Substitutions in a nanobody directed at a phage tail assembly chaperone

The target is the phage XkdN-like tail assembly chaperone protein (TAC) from Desulfuromonas thiophila.

Target sequence: MKLQKMTQAWFDLPGDPDGAAFEIKHLRAGEIAKITEATSKRRFEFRKGESGELEPIPIFETDGAGERERVIAEAVAGWKNILDADGAPLECTAENRLRLCRELSEADFAALVLFVQDCRRKLAAEIKKQDEAREKN

Starting nanobody, numbered sequentially rather than by an antibody scheme: QVQLAESGGGLVQPGGSLRLSCSASGGGSLLIAMGWYRQAPGKQRELVASISMLFVGVTNYADSVKGRFTISRDNVEKRVYLEMNNLKPEDTAVYYCNAEYLGADYWGQGTQVTVSS

Folding the sequences together gives this model.
Amino acid sequence: MKLQKMTQAWFDLPGDPDGAAFEIKHLRAGEIAKITEATSKRRFEFRKGESGELEPIPIFETDGAGERERVIAEAVAGWKNILDADGAPLECTAENRLRLCRELSEADFAALVLFVQDCRRKLAAEIKKQDEAREKN
Amino acid sequence: QVQLAESGGGLVQPGGSLRLSCSASGGGSLLIAMGWYRQAPGKQRELVASISMLFVGVTNYADSVKGRFTISRDNVEKRVYLEMNNLKPEDTAVYYCNAEYLGADYWGQGTQVTVSS
């Protein structure tokens, strides 16, 4: 019998009276690298070379806030017990995940980042435990 | 669908205290924050204090009320309180409860606070 590989898990939002929860998926290093690349821009600064002429030096700038938004938007695969204005379930679309990030205060967004990061660590630990169990069997 | 119930306003002498309360009821999206705004005659509505209803409960205060007003929350009951101490005539205004949900804001009907000798 082959163990089912875990790639996602549900995590309750702490203290939410309506029982809101996020489904968090495992992100591999390649997926994170794609997000970093997508939120980075290249520009050039000029400095003097050995002969005194200006030469371009590439500078890579990252959008740290944009990167954190996209990690959350990619890691959150679903949610439940969150309603729209009409009382129907609010669809967990990419647009709504980004809206959540952008409608929070800076401090609450930082807290959301930490919460999602903690969920991802717990999920990764469980995946590792299951992989070790599979190796024994 | 979300309804806000405010209480606690009134008339008080300078240096006095009042405690405002507000609760949110009804269905809505994710409750992000609650707080109090105030509006004096002829002025725009201004933030007095807010508190996040998610996670840590981060507070924010207008400079004019720091050290005198304290906002607190009860997440389970979707309720916030504003304890107003050392009240000044400048604090006279209609105080409005605000509840910020993902995608929508809701407002109370307002309660009058009057600070007069």
């Amino acid at each position: 019998m082959k163990l089912q590989k875990m790639t996602q898990a549900w995590f309750d939002l702490p203290g939410d009276p309506d029982g809101a929860a996020f489904e968090i998926k495992h992100l591999r290093a390649g997926e994170i690298a794609k997000i970093t690349e997508a939120t980075s821009k290249r520009r050039f600064e000029f400095r003097k070379g050995e002969s005194g002429e200006l030469e371009p030096i590439p500078i890579f700038e990252t959008d740290g806030a944009g990167e954190r938004e996209r990690v959350i938007a990619e890691a959150v695969a679903g949610w439940k017990n969150i309603l729209d204005a009409d009382g129907a379930p609010l669809e967990c679309t990419a647009e709504n995940r980004l809206r959540l990030c952008r409608e929070l205060s800076e401090a609450d967004f930082a807290a959301l980042v930490l919460f999602v990061q903690d969920c991802r660590r717990k999920l990764a630990a469980e995946i590792k435990k299951q992989d070790e169990a599979r190796e024994k069997n | 669908q979300v309804q806000l119930a405010e209480s606690g306003g009134g008339l008080v002498q300078p240096g006095g205290s009042l405690r405002l309360s507000c609760s949110a009821s009804g269905g809505g999206s994710l409750l992000i924050a609650m707080g109090w705004y105030r509006q004096a005659p002829g002025k725009q509505r201004e933030l007095v204090a807010s508190i996040s209803m998610l996670f840590v409960g981060v507070t924010n205060y207008a400079d004019s009320v720091k050290g005198r007003f304290t906002i607190s929350r009860d997440n389970v009951e979707k309720r916030v309180y504003l304890e107003m101490n050392n009240l000044k005539p400048e604090d006279t205004a209609v105080y409005y409860c605000n509840a910020e949900y993902l995608g929508a804001d809701y407002w109370g009907q307002g309660t009058q606070v009057t600070v007069s000798s």

All structures and binding effects described here are computed predictions, not measurements.

Step 1 makes Y101→L in CDR3 of the starting nanobody, which serves as the baseline. The tyrosine only grazes target E103. Predicted affinity is lower, and the baseline is kept. The variant has no reliable modelled pose, and the tyrosine's marginal contact does not explain the loss.

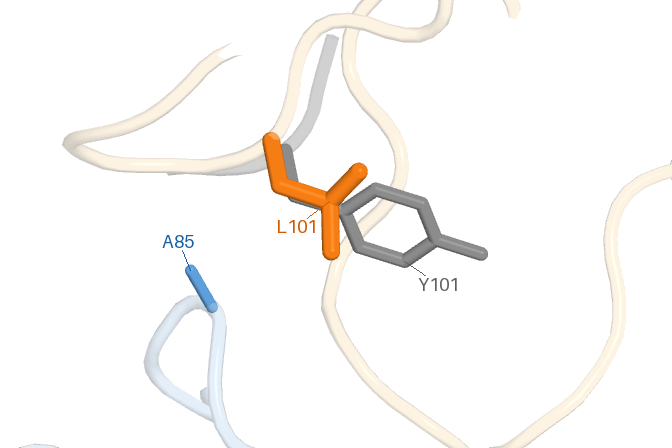
Y101→L near target A85, with the old side chain gray, the new one orange and target residues blue. The close-ups each come from a single predicted structure, whose polar contacts are dashed; the discussion ignores those that don't recur across predictions.

Step 2 combines G28→R and S29→T in CDR1 with G103→F in CDR3. G28 lies loosely against target L83, S29 forms a backbone-to-backbone hydrogen bond with L83, and the G103 backbone bonds to target E103. The variant is a better predicted binder and becomes the baseline. R28 rests on target A85, T29 on L83, and F103 on L90, N96, R99 and E103. Binder L54 gains target D108, while binder L102 loses R99. Added packing may outweigh the lost hydrogen bonds, although no single substitution can be credited.

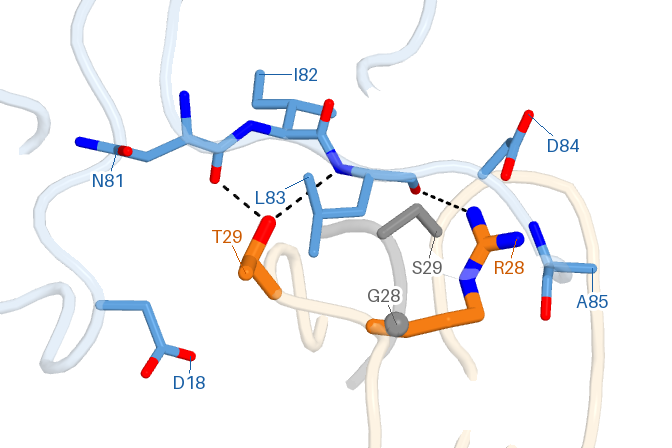
S29→T and G28→R near target L83 and A85, with the old binder laid onto the new pose.

Step 3 makes R28→P, L54→I in CDR2 and Y106→V in CDR3. R28 sits against target A85, L54 contacts target D108, and Y106 just reaches A85. Predicted affinity is much lower, so none is retained. No dependable pose emerges. Proline and the two β-branched residues all restrict the backbone, which may be hard to accommodate together.

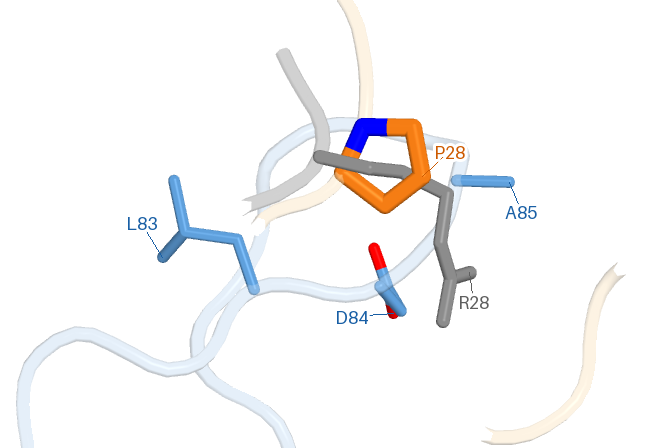
R28→P beside target L83, D84 and A85.

Step 4 introduces S52→N in CDR2, F103→N and Y106→S. S52 hydrogen-bonds to target D108, F103 covers target L90, N96, R99 and E103, and Y106 brushes A85. The calculation strongly disfavors the combination and cannot place it with confidence. Asparagine may misalign the serine's hydrogen bond, and removing two aromatic rings takes nonpolar surface from CDR3.

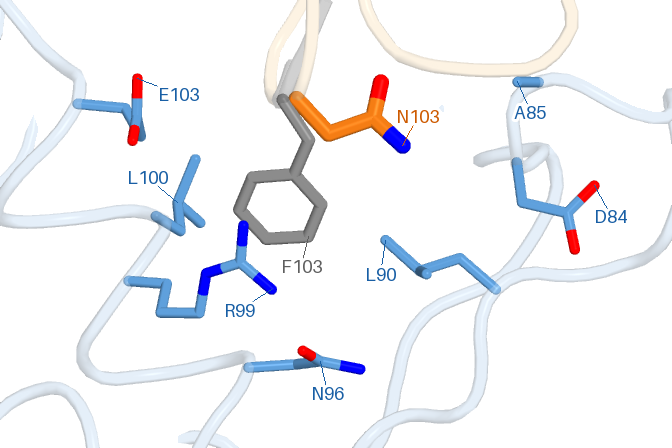
F103→N near target L90, N96, R99 and E103, with the variant laid onto the earlier pose.

Step 5 pairs R28→P and Y101→L with the reversion F103→G. R28 contacts target A85, Y101 has no consistent partner, and F103 lies across the target patch around L90 and R99. The set is expected to enhance affinity and becomes the baseline. P28 meets target D18 and L83 and forms a backbone-to-backbone hydrogen bond with L83. L101 takes over A85, and G103 recovers its bond to target E103.

CDR2 also adjusts: F55 and V56 gain target D108, V56 through a backbone hydrogen bond, and V56 gains A107. Packing is lost between binder L54 and D108, F55 and target F115, and V58 and A107. Restored backbone bonding may underlie the gain. Since Y101→L is disfavored in step 1, its effect appears to depend on its surroundings.

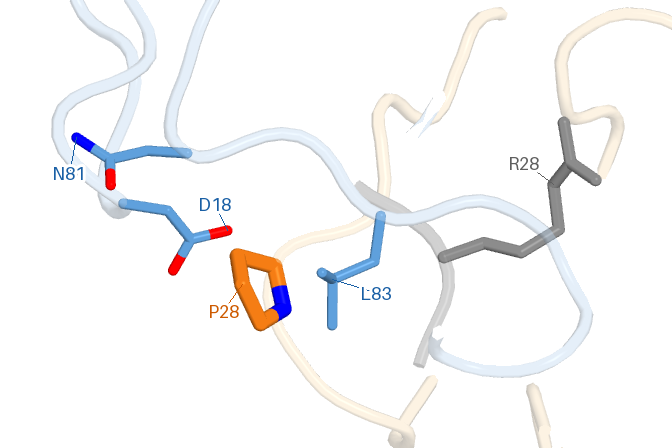
R28→P near target D18, N81 and L83, with the old binder laid onto the new pose.

Step 6 tests I32→R alone, at a CDR1 position that rests on target L104. This is a far poorer predicted binder, with no trustworthy pose, and I32 stays. A long, charged side chain probably cannot replace the compact hydrophobic contact, even with the acidic target E103 nearby.

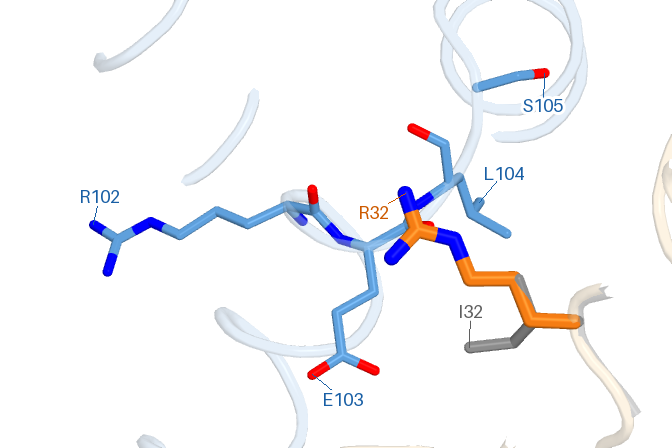
I32→R near target E103 and L104, with the variant laid onto the earlier pose.

Step 7 makes Y106→V alone. In the current baseline the tyrosine lies against target A85. The substitution is expected to help and is carried forward. V106 keeps only a light contact with A85, but binder framework residue V2 now packs against that alanine and forms a backbone-to-backbone hydrogen bond with it. The smaller side chain plausibly lets the nanobody's N-terminus approach the target loop.

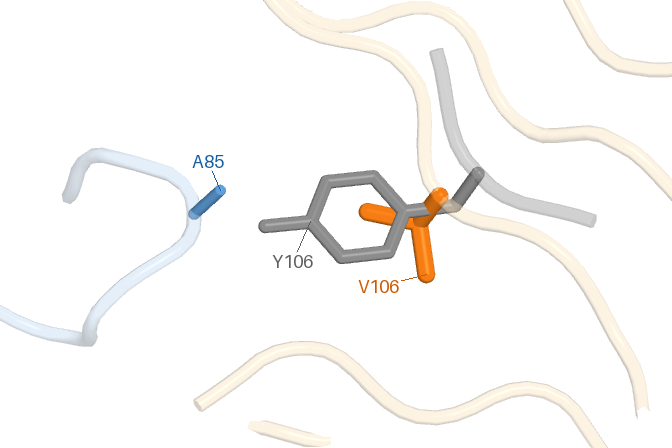
Y106→V beside target A85.

Step 8 combines P28→R, L54→N and F55→M. P28 contacts target D18 and L83 and bonds to the L83 backbone, L54 skims target L13, L100, L104 and D108, and F55 lies on D108, A111 and L112. Predicted affinity falls sharply, and the baseline stands. The pose is unresolved. Arginine at 28 is accommodated in step 2, so suspicion leans toward CDR2, where the substitutions add polarity and remove a ring.

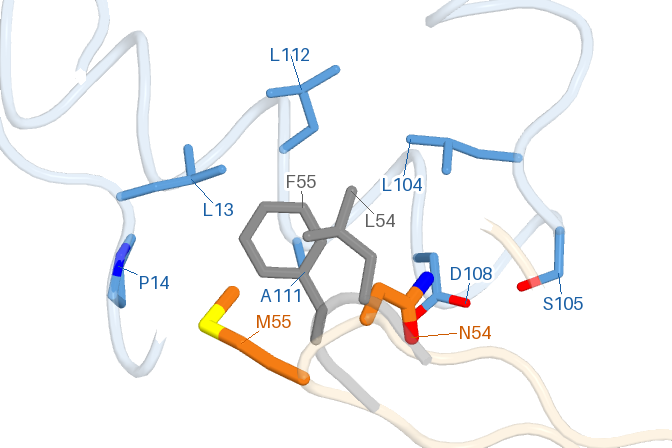
F55→M and L54→N near target L13, D108, A111 and L112, with the variant laid onto the earlier pose.

Step 9 makes P28→S, L101→G and L102→F. P28 engages target D18 and L83, L101 touches A85, and L102 nestles among target L90, N96, R99 and L100. These changes are expected to hurt considerably and are dropped. No convincing complex is modelled. Serine and glycine could loosen their loops, while phenylalanine may be too bulky for the leucine's site.

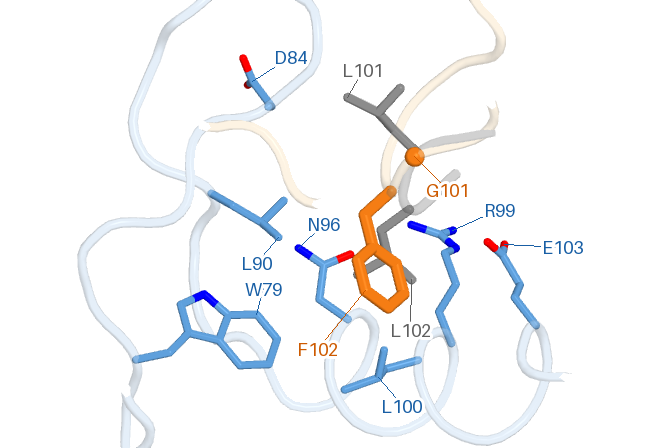
L102→F and L101→G near target D84, L90, R99 and L100, with the variant laid onto the earlier pose.

Step 10 isolates L54→I. The leucine makes only glancing contacts with target L13, L100, L104 and D108. Predicted affinity is essentially unchanged, and L54 is kept. Isoleucine lightly touches the same residues except L100, and binder F55 gains target P14. A loosely packed position seems to accept either isomer. Each substitution of step 3 is thus tolerated in another setting, which suggests that the loss there reflects their combination or that baseline.

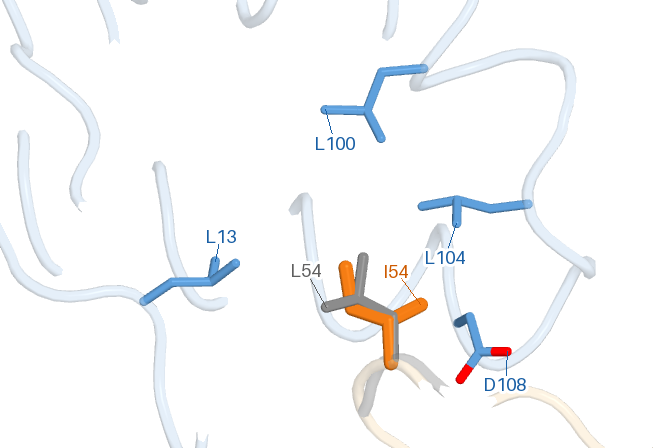
L54→I among target L13, L100, L104 and D108.

Step 11 introduces F55→L, G57→S and L102→F. F55 covers target D108, A111 and L112, G57 grazes D108, and L102 occupies the site between target L90 and L100. The variant is strongly disfavored by the calculation and is set aside without a reliable pose. It shares loss of the F55 ring with step 8 and enlargement of L102 with step 9, so either could be responsible, as could the loss of glycine flexibility.

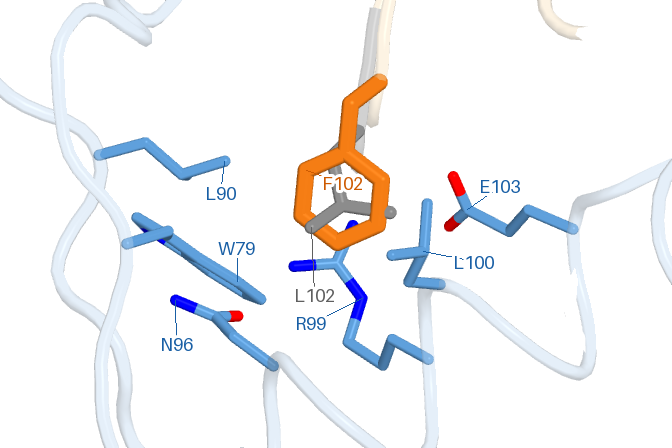
L102→F near target W79, L90, R99 and L100.

Step 12 makes L30→N, V58→A and G103→S. L30 in CDR1 rests on target I82, V58 brushes target S105, A107 and D108, and the G103 backbone bonds to target E103. Predicted affinity is far lower, leaving the baseline in place. No pose is well supported. Placing a polar amide against I82 is a plausible cause, though the other substitutions may contribute.

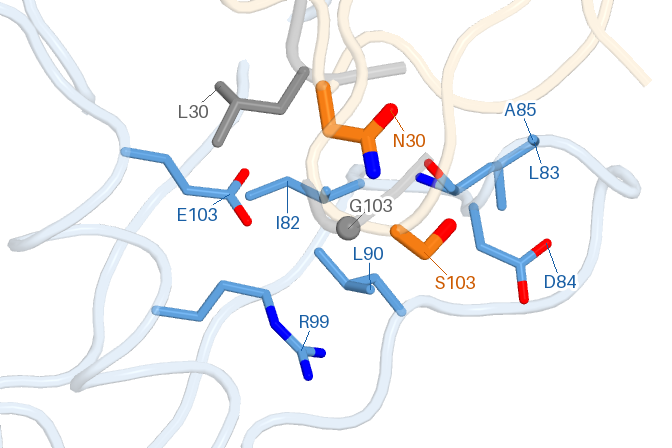
L30→N and G103→S near target I82, L90 and E103, with the variant laid onto the earlier pose.

Step 13 combines T29→A, L54→R and V56→Y. T29 contacts target L83, and L54 sits loosely near target L13, L100, L104 and D108. V56 lies on A107 and D108, with a backbone hydrogen bond to the latter. The trio is expected to reduce affinity greatly and is not adopted.

The nanobody shifts position. R54 forms salt bridges with target D16 and D18, Y56 moves to A111, and V58 gains A107, but A29 only skims the target loop around L83. The hydrogen bonds from V56 to D108 and from V2 to A85 disappear, as does packing of V2 on A85 and P28 on D18. The new charge pairs apparently do not repay the displaced anchors.

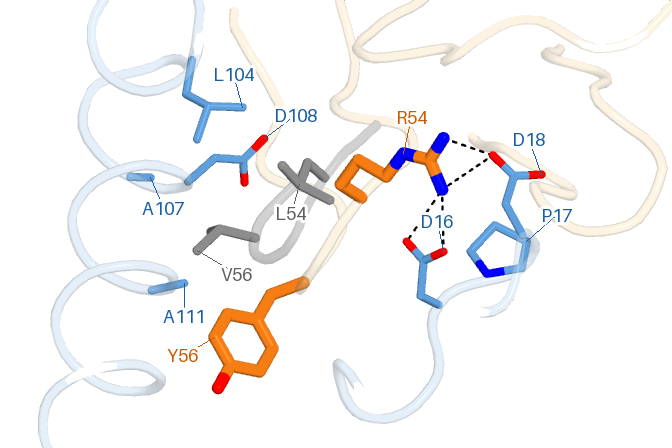
L54→R and V56→Y near target D16, D18, D108 and A111.

Step 14 makes G27→I, L102→Y and G103→N. G27 lies lightly against target D18, L102 fills the site around target L90 and L100, and G103 bonds to target E103. The result is a much poorer predicted binder with an uncertain pose, and it is discarded. As with phenylalanine, a ring at 102 may crowd the site, but replacing the two glycines could also strain the loops.

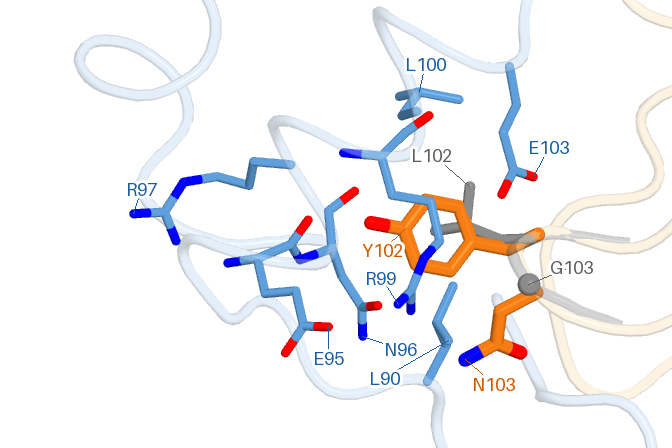
L102→Y and G103→N near target L90, N96, R99 and E103, with the variant laid onto the earlier pose.

Step 15 introduces L30→I, F55→R and A104→G. L30 contacts target I82, F55 rests on target D108, A111 and L112, and A104 in CDR3 just reaches A85. A large drop in affinity is predicted, and the baseline holds. The complex cannot be modelled with confidence. Arginine could in principle pair with D108, but its charge seems ill suited to A111 and L112.

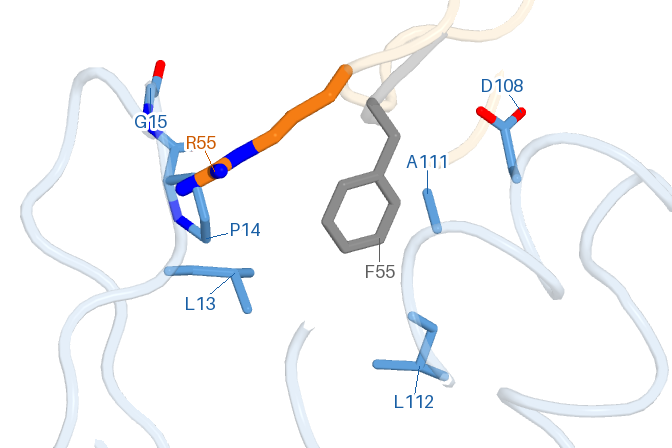
F55→R near target L13, D108, A111 and L112, with the variant laid onto the earlier pose.

Step 16 combines I32→D, S52→Q and L101→M. I32 lies on target L104, S52 hydrogen-bonds to D108, and L101 contacts A85. The calculation heavily disfavors this set, which yields no dependable pose and is dropped. Aspartate would put a negative charge beside target L104 and E103, echoing the trouble with charge in step 6. Glutamine may also be too long for the serine's hydrogen bond.

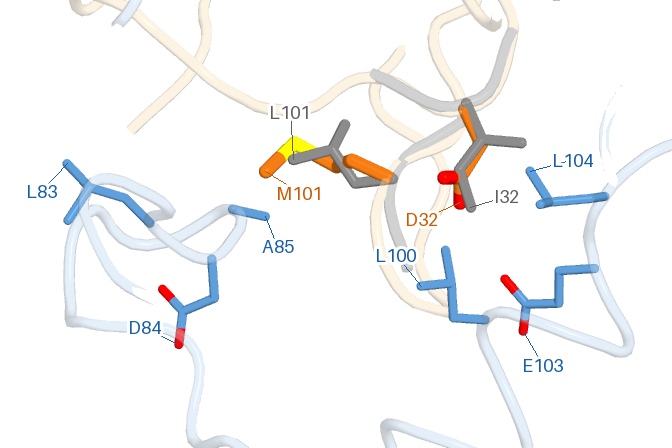
I32→D and L101→M near target A85, E103 and L104, with the variant laid onto the earlier pose.

Step 17 tests I32→L alone, again at the contact with target L104. Predicted affinity stays about level, and I32 is retained. L32 leans on target E103 instead, while binder L54 takes up L104. F55 gains a backbone hydrogen bond to target D108, and V56 loses its packing there. These exchanges seem to cancel, consistent with a position that accepts aliphatic side chains but not charged ones.

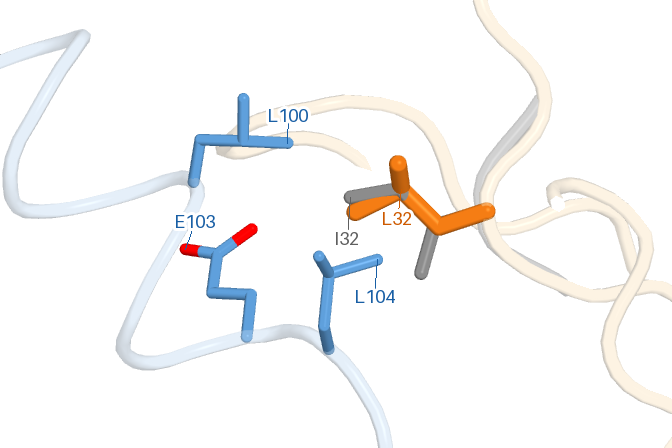
I32→L beside target L100, E103 and L104.

Step 18 makes T29→G, L30→I and G103→S. T29 contacts target L83, L30 contacts I82, and G103 bonds to target E103. The combination is expected to hurt substantially and is not kept. Its pose is undetermined. Glycine removes the side chain that meets L83, but L30→I and G103→S each occur in another disfavored set, so the cause remains open.

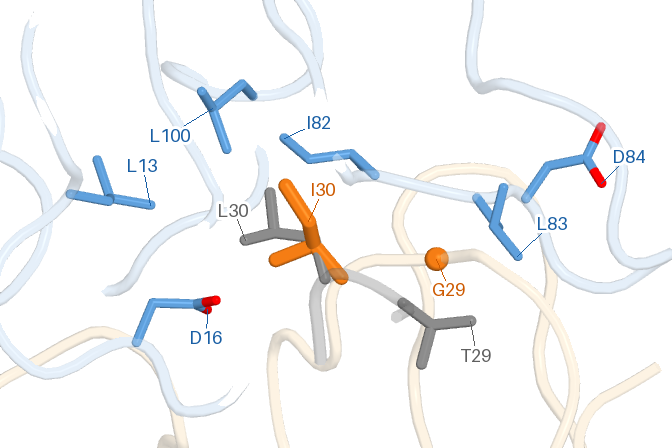
L30→I and T29→G near target I82 and L83, with the variant laid onto the earlier pose.

The best design is the baseline from step 7, carrying G28→P, S29→T, Y101→L and Y106→V. Its predicted affinity is far higher than that of the starting nanobody, and its interface is modelled with confidence.

Final sequence: QVQLAESGGGLVQPGGSLRLSCSASGGPTLLIAMGWYRQAPGKQRELVASISMLFVGVTNYADSVKGRFTISRDNVEKRVYLEMNNLKPEDTAVYYCNAELLGADVWGQGTQVTVSS

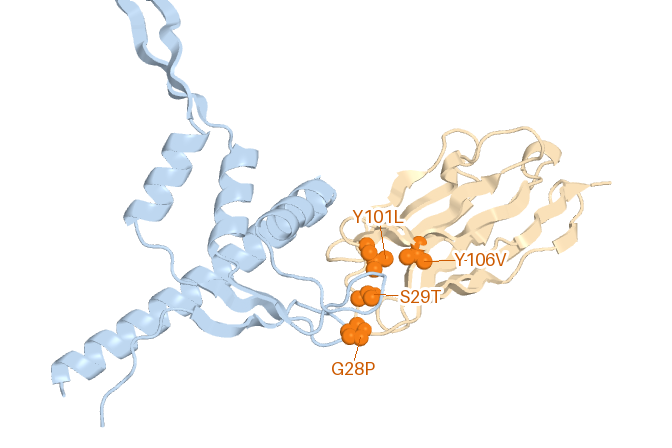
The final complex, with the target pale blue, the binder pale orange and side chains that differ from the start as orange spheres.

The predictions favor a binder that combines backbone hydrogen bonds with close, largely nonpolar packing. On the target loop from I82 to D86, binder P28 and V2 bond to the backbone at L83 and A85. Modestly sized T29, L30 and L101 pack alongside, Q1 meets D86, and a small residue at binder position 106 appears to leave room for V2. Nearby, binder K78 forms a salt bridge with target D18.

On the target helices, the favored arrangement places binder L102 among L90, N96, R99 and L100, and an aliphatic residue at position 32 near L104. The G103 backbone bonds to target E103, although phenylalanine at that position is accommodated in an earlier baseline. Target D108 takes hydrogen bonds from the small S52 side chain and the V56 backbone, while the F55 ring covers A111 and L112. Position 54 accepts leucine or isoleucine.

The clearest thing to avoid is charge at binder position 32, where arginine alone is strongly disfavored. The calculation also disfavors aromatics at 102, replacements of S52, L30 or F55, and salt bridges gained at the expense of backbone bonds, although that evidence comes only from combined substitutions.